# A helical minibinder against an IclR-type domain

The starting design, a 92-residue minibinder, lay with its second and third helices against an HTH iclR-type domain-containing protein from Alphaproteobacteria, possibly one domain of a longer chain. Binder Arg19, Arg22 and Lys65 formed salt bridges with target Asp43 and Asp46, nonpolar side chains covered target Ile28, Ile39 and Leu47, and a loop reached the target's C-terminus.

Target: MTDLLKTDPEHQKNNNHIPDWQNHVLAILASLAASRQTITYADLADLAALPSPHRIHKLADYLEQLIAEDITASRPVRAAVVISKRDHGLPADGFFDCCSGHGLIPDAGESRQALHARLLTAIYQLSSSD

Starting design: SEEAEIEQLLRELADKGGRAYRTLRIVLRYILSLIRRQKRRPERRRAHAAEAADIMELLKILYKKYGADPEFARYVERAIRTLERFMEKLAQ

Structure prediction before any mutation:
Amino acid sequence: MTDLLKTDPEHQKNNNHIPDWQNHVLAILASLAASRQTITYADLADLAALPSPHRIHKLADYLEQLIAEDITASRPVRAAVVISKRDHGLPADGFFDCCSGHGLIPDAGESRQALHARLLTAIYQLSSSD
Amino acid sequence: SEEAEIEQLLRELADKGGRAYRTLRIVLRYILSLIRRQKRRPERRRAHAAEAADIMELLKILYKKYGADPEFARYVERAIRTLERFMEKLAQ
């Protein structure tokens, strides 16, 4: 009589582990805020060891998740430190569109550049240890 | 001092181009910020030690990714040695 216990491969793939690159992104965003720095999307993907393929798309999706979490919780927006070289040191349009979708829009007369500066100030002040 | 060593590394790397050196400078500036914050708020030693461990992982990522270039590898190794000494002081 044989024991016929089948291991379902899909059960073995179901884990609640946060991918390592997402943990790296979180740590890098915190470090940038603490050191008052910014980073480009490409450099962030690189430093976080974000796996191919579709690296920038994966990163953008995760950053939008963080934007939603921070705005919903009334926290400063961690993703504000991520900028686009193409957009002259501002975040990509998707950042502002995502913020707008969650109710964070420029004040009356405030440019996107001014909004971004205000968001950076907020995250830099929150992260200050002294 | 560890602070002076990181400042020296940043001076040596200031004009080196490319993503490898750009990302290394970002990490070095974080190390410098951490050392300075530890001096100002030594009571936050435990939190700063956790940050230092995060930085060490970033240096290892850079070493793995770009360390085939021996010049770059030597810069990362210098940063690692400085950070290790800082972390040893935090453990005291």

All structures were predicted, and every effect on binding was computed from them rather than measured. Each mutant was made from the baseline, the best binder so far, and compared with it.

## 1. Arg41Tyr/Leu62Phe/Tyr66Ile

Arg41 hydrogen-bonded to the backbone of target Ser129, Leu62 packed against target Leu47, and Tyr66 hydrogen-bonded to target Asp46. The mutant was predicted to bind more loosely. Tyr41 and Phe62 kept those interactions, but Ile66 made no steady contact, and binder Lys65 lost its salt bridge. Releasing target Asp46 may have been costly, though no mutation was isolated.

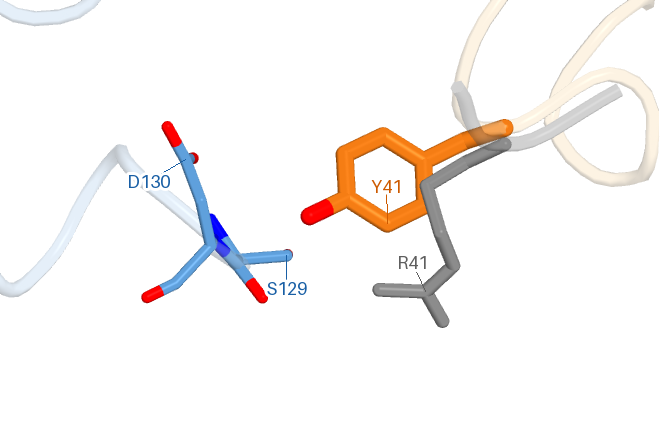
Arg41Tyr beside target Ser129 and Asp130, with the old side chain gray, the new one orange and target residues blue. The close-ups each come from a single predicted structure, whose polar contacts are dashed; the text goes by what most predictions agree on, which may be fewer bonds.

## 2. Arg44Gly/Asp54Asn/Leu62Ile

Arg44 hydrogen-bonded to the backbone of target Ser129, while Asp54 and Leu62 rested on target Ala27 and Leu47, respectively. Predicted binding was reduced. Ile62 kept its partner, but Gly44 lost contact and Asn54 only grazed Ala27. The cost could not be assigned to one mutation.

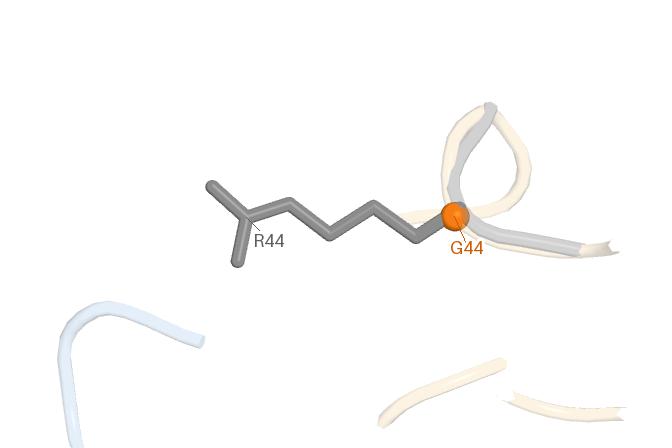
Arg44Gly, with the old binder overlaid on the new pose and no target residue near enough to draw.

## 3. Glu57Leu

Glu57, in helix 3, scarcely reached target His24. The mutation was expected to leave affinity about the same. Leucine packed against His24, but binder Asp54 left target Ala27, perhaps offsetting the gain.

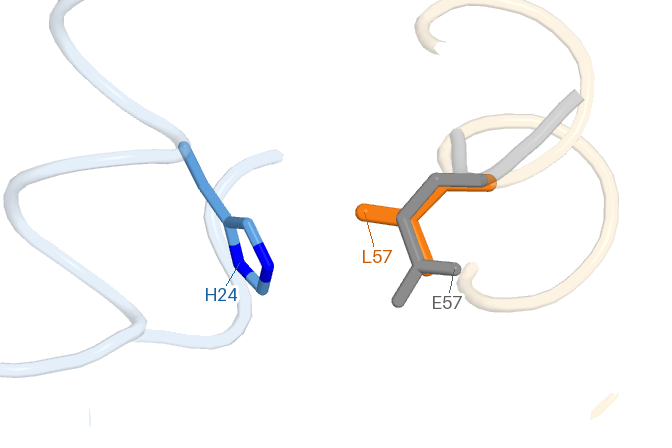
Glu57Leu beside target His24.

## 4. Ile26Leu/Ala47Arg/Leu58Phe

Ile26 packed against target Ile39 and made a backbone hydrogen bond to target Gln37. Ala47 had no steady partner, and Leu58 lay on target Ile28 and Leu47. The mutant was predicted to bind more tightly and became the baseline. Leu26 added packing against Gln37, Arg47 formed a salt bridge with target Asp130, and Phe58 covered target Ala27 and Ile28. Any of these could have contributed.

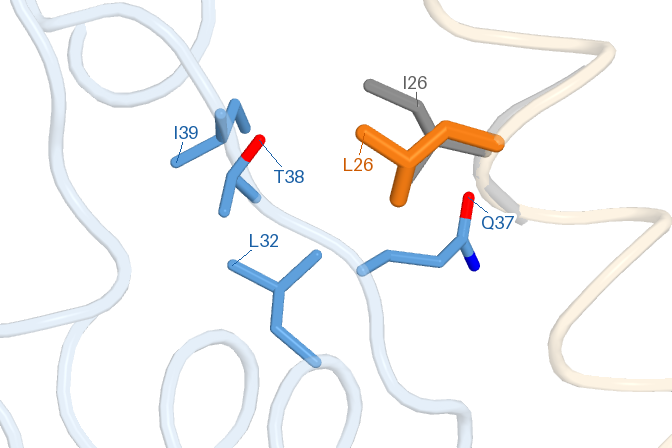
Ile26Leu among target Leu32, Gln37, Thr38 and Ile39.

## 5. Arg47His

This mutation replaced the arginine paired with target Asp130. Computed binding was essentially unchanged. Histidine made no steady contact, and binder Arg44 lost its hydrogen bond to Asp130. Polar links to a probably mobile chain end appeared to be worth little.

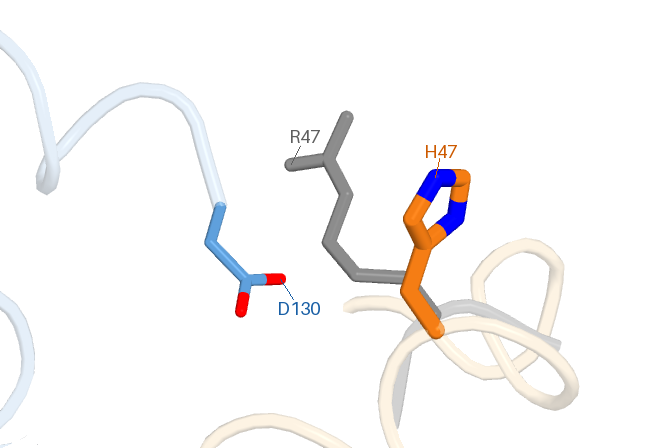
Arg47His near target Asp130.

## 6. Phe58Leu

Phe58, lying over target Ala27 and Ile28, was returned to leucine. The reversion was expected to lower affinity sharply. Leucine touched target Ile28 and Leu47 but missed Ala27, and binder Tyr30 came off target Ser35. The broad ring probably filled the space over the small alanine better, suggesting that Phe58 had mattered in mutant 4.

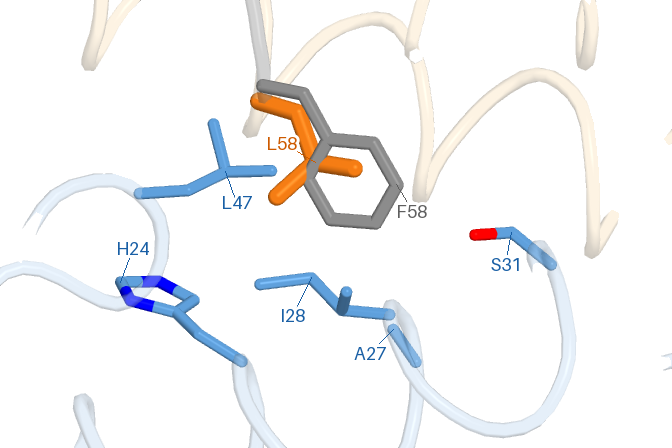
Phe58Leu among target His24, Ala27, Ile28, Ser31 and Leu47.

## 7. Leu26Phe

Leu26, in helix 2, packed against Gln37 and Ile39 in a target loop. The mutant was predicted to bind far more loosely. Phenylalanine kept the backbone hydrogen bond and the Ile39 contact but lost packing against Gln37. That modest change hardly explained the penalty; the rigid ring may have fitted poorly.

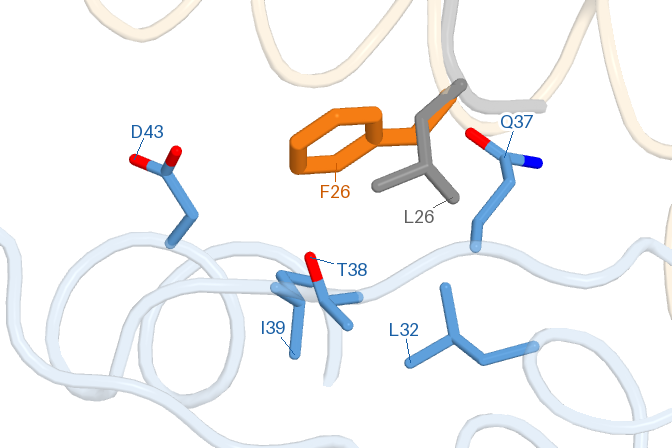
Leu26Phe among target Leu32, Gln37, Thr38, Ile39 and Asp43.

## 8. Arg41Tyr/Glu57Phe/Tyr66His

Arg41 now hydrogen-bonded to the backbone of target Asp130, Glu57 grazed target His24, and Tyr66 bonded to target Asp46. Modelled binding declined. Tyr41 only brushed target Ser128, Phe57 took over His24 from binder Ile61, and His66 made no steady contact. As in mutant 1, losing the tyrosine hydroxyl at 66 was a plausible but unisolated cause.

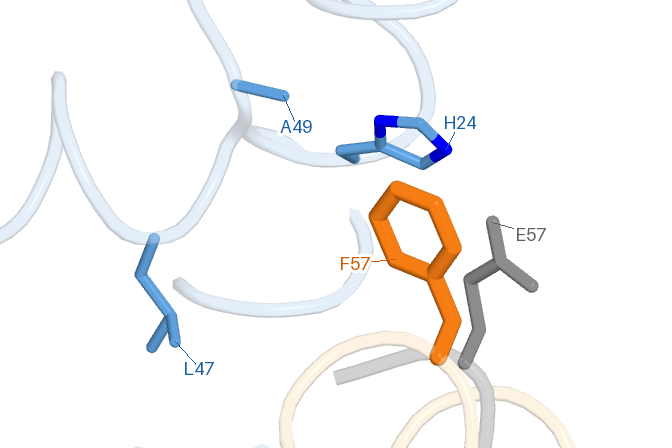
Glu57Phe near target His24, Leu47 and Ala49.

## 9. Arg19Ile

Arg19 formed salt bridges with both Asp43 and Asp46 of the target. The mutation was expected to lower affinity greatly. No reliable pose emerged, so new contacts could not be described. A short, uncharged side chain presumably could not replace arginine against two carboxylates.

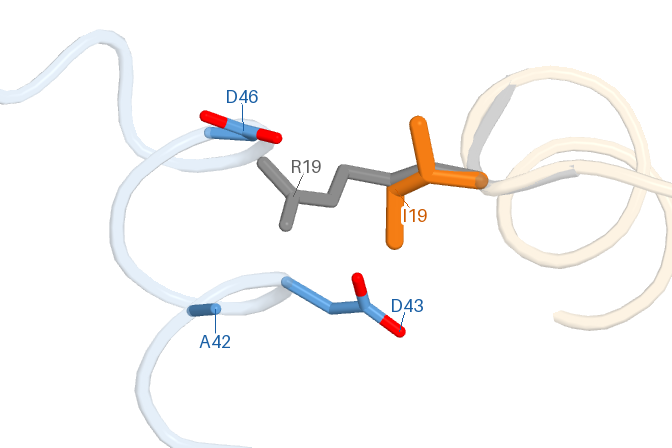
Arg19Ile, overlaid on the earlier pose, near target Ala42, Asp43 and Asp46.

## 10. Arg41Tyr

The loop arginine touching target Asp130 was now replaced alone. The mutant was predicted to bind much like the baseline. Tyrosine made no steady contact, so Arg41 appeared dispensable, shifting suspicion in mutants 1 and 8 to their other mutations.

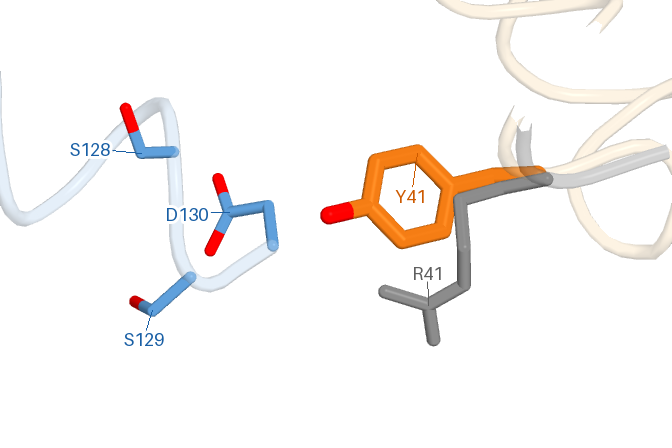
Arg41Tyr near target Ser128, Ser129 and Asp130.

## 11. Thr23Leu

Thr23, in helix 2, rested against target Leu47. Predicted binding improved, and the mutation was carried forward. Leucine packed against target Asp43 instead, and binder Arg19 regained packing against target Asp46. The larger nonpolar side chain may have sheltered the neighbouring salt bridges, and leucine also generally suits helices better than threonine.

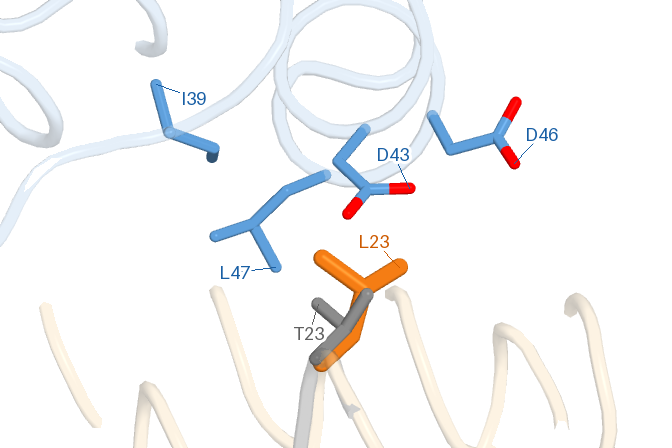
Thr23Leu among target Ile39, Asp43, Asp46 and Leu47.

## 12. Asp54Thr

Asp54 sat against target Ala27. The mutation was expected to lower affinity. Threonine only skimmed the alanine, as asparagine had in mutant 2, and binder Ile61 lost contact with target Leu47. Aspartate seemed to fit better, although the contacts did not show whether shape or charge was responsible.

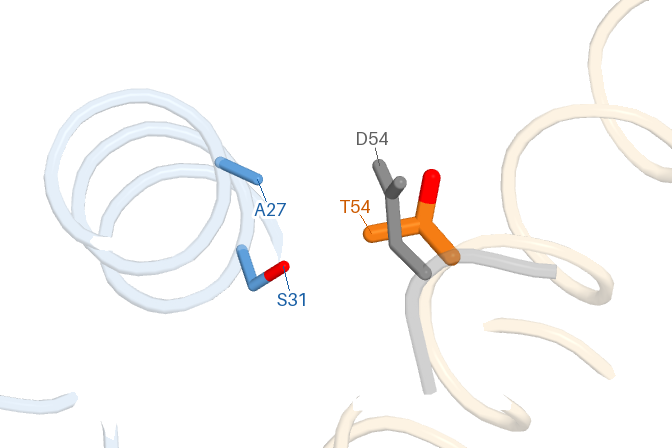
Asp54Thr beside target Ala27 and Ser31.

## 13. Tyr30His/Arg44Tyr/Glu51Gly

Tyr30 packed against target Ser31 and Ser35, Arg44 hydrogen-bonded to the backbone of target Asp130, and Glu51 grazed target Ala34. The mutant was predicted to bind much more loosely. His30 gained hydrogen bonds to Ser31 but left Ser35, Tyr44 merely packed against Asp130, and Gly51 lost contact. Burying a polar histidine or loosening helix 3 with glycine could each have been costly.

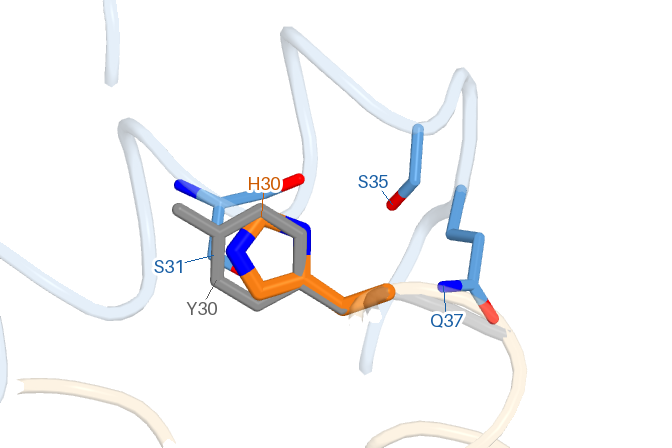
Tyr30His near target Ser31, Ser35 and Gln37, with the old binder overlaid on the new pose.

## 14. Glu43His

Glu43, in the binder's loop, had no steady target partner. Computed binding stayed about level. Histidine found no partner either, as suited a position outside the interface.

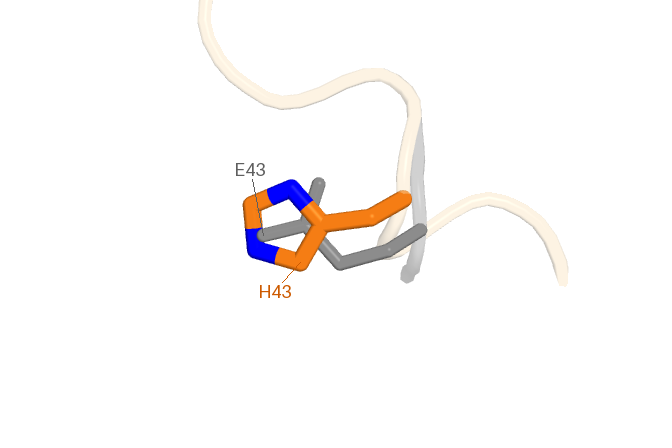
Glu43His, with no target residue near enough to draw.

## 15. Glu57Met

Glu57 still made only glancing contact with target His24. The mutation was expected to raise affinity and joined the baseline. Methionine packed against His24, while binder Ile61 lost target Leu47. Leucine and phenylalanine had also reached His24, so contact alone did not explain the gain; the flexible, unbranched chain may have fitted with less disturbance.

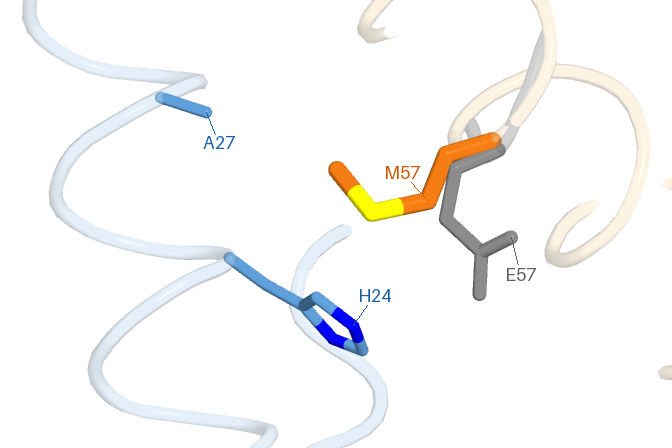
Glu57Met beside target His24 and Ala27.

## 16. Arg44Tyr

Arg44 both packed against target Asp130 and hydrogen-bonded to its backbone. The mutant was predicted to bind about as well as the baseline. Tyrosine kept only the packing, suggesting that the hydrogen bond mattered little and that mutant 13 had suffered from its other mutations.

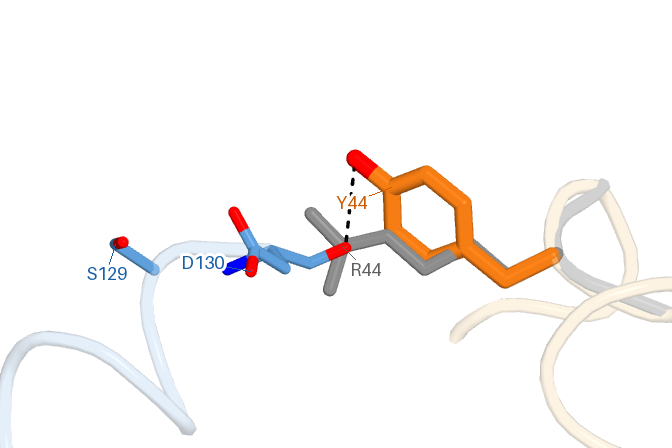
Arg44Tyr near target Ser129 and Asp130, with the old binder overlaid on the new pose.

## 17. Tyr30Met

Tyr30 lay across target Ser31 and Ser35. Modelled binding improved, and the mutation was kept. Methionine packed against target Ser31 and Leu32, while binder Arg37 gained target Ala34 and binder Phe58 gained Ser31. A slimmer, nonpolar side chain probably reached the leucine and let the helices settle closer.

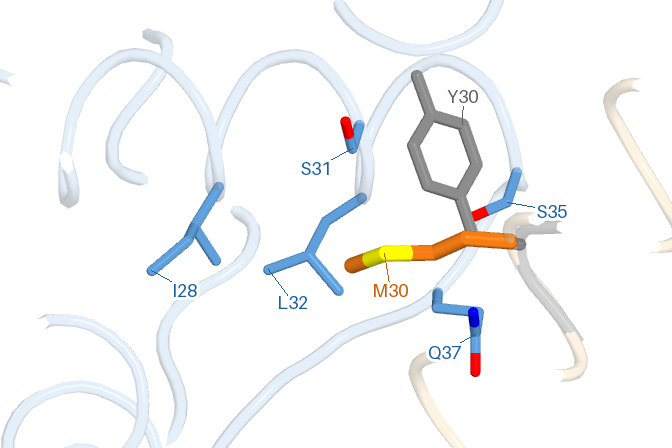
Tyr30Met among target Ile28, Ser31, Leu32, Ser35 and Gln37, with the old binder overlaid on the new pose.

## What the target favored

Mutant 17 was the best design, carrying Thr23Leu/Ile26Leu/Tyr30Met/Ala47Arg/Glu57Met/Leu58Phe. Its modelled interface was confident, and its predicted binding far exceeded that of the start.

Final design: SEEAEIEQLLRELADKGGRAYRLLRLVLRMILSLIRRQKRRPERRRRHAAEAADIMMFLKILYKKYGADPEFARYVERAIRTLERFMEKLAQ

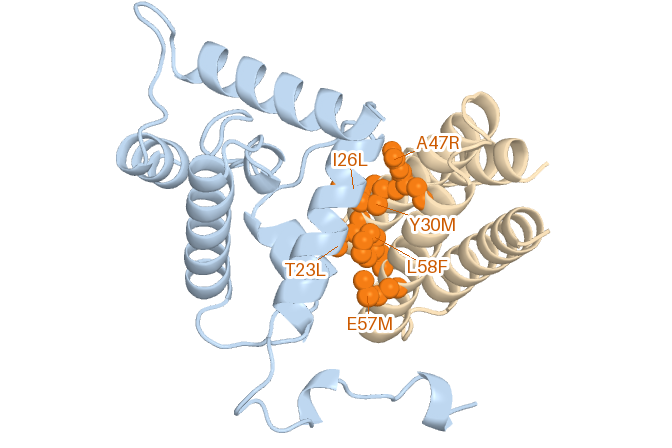
The final complex, with the target pale blue, the binder pale orange and side chains that differ from the start as orange spheres.

The predictions favored well-fitted nonpolar packing beside a charged anchor. Packing called for an aromatic ring at binder position 58, over target Ala27, Ile28 and Ser31, and for leucine at 26, against target Leu32 and Ile39. Flexible methionines suited positions 30 and 57, facing target Leu32 and His24, and aspartate was preferred at 54.

The anchor was binder Arg19 on target Asp43 and Asp46, with leucine beside it at 23. Binder Arg22, Lys65 and Tyr66 also engaged these aspartates, though none was tested alone. Binder positions 41, 43, 44 and 47, around the target's tail, each tolerated a single substitution.

The predictions argued against removing the charge at 19, placing a ring at 26, shrinking 58 or putting threonine at 54. Less certainly, they disfavored histidine at 30, glycine at 51 and losing the tyrosine at 66.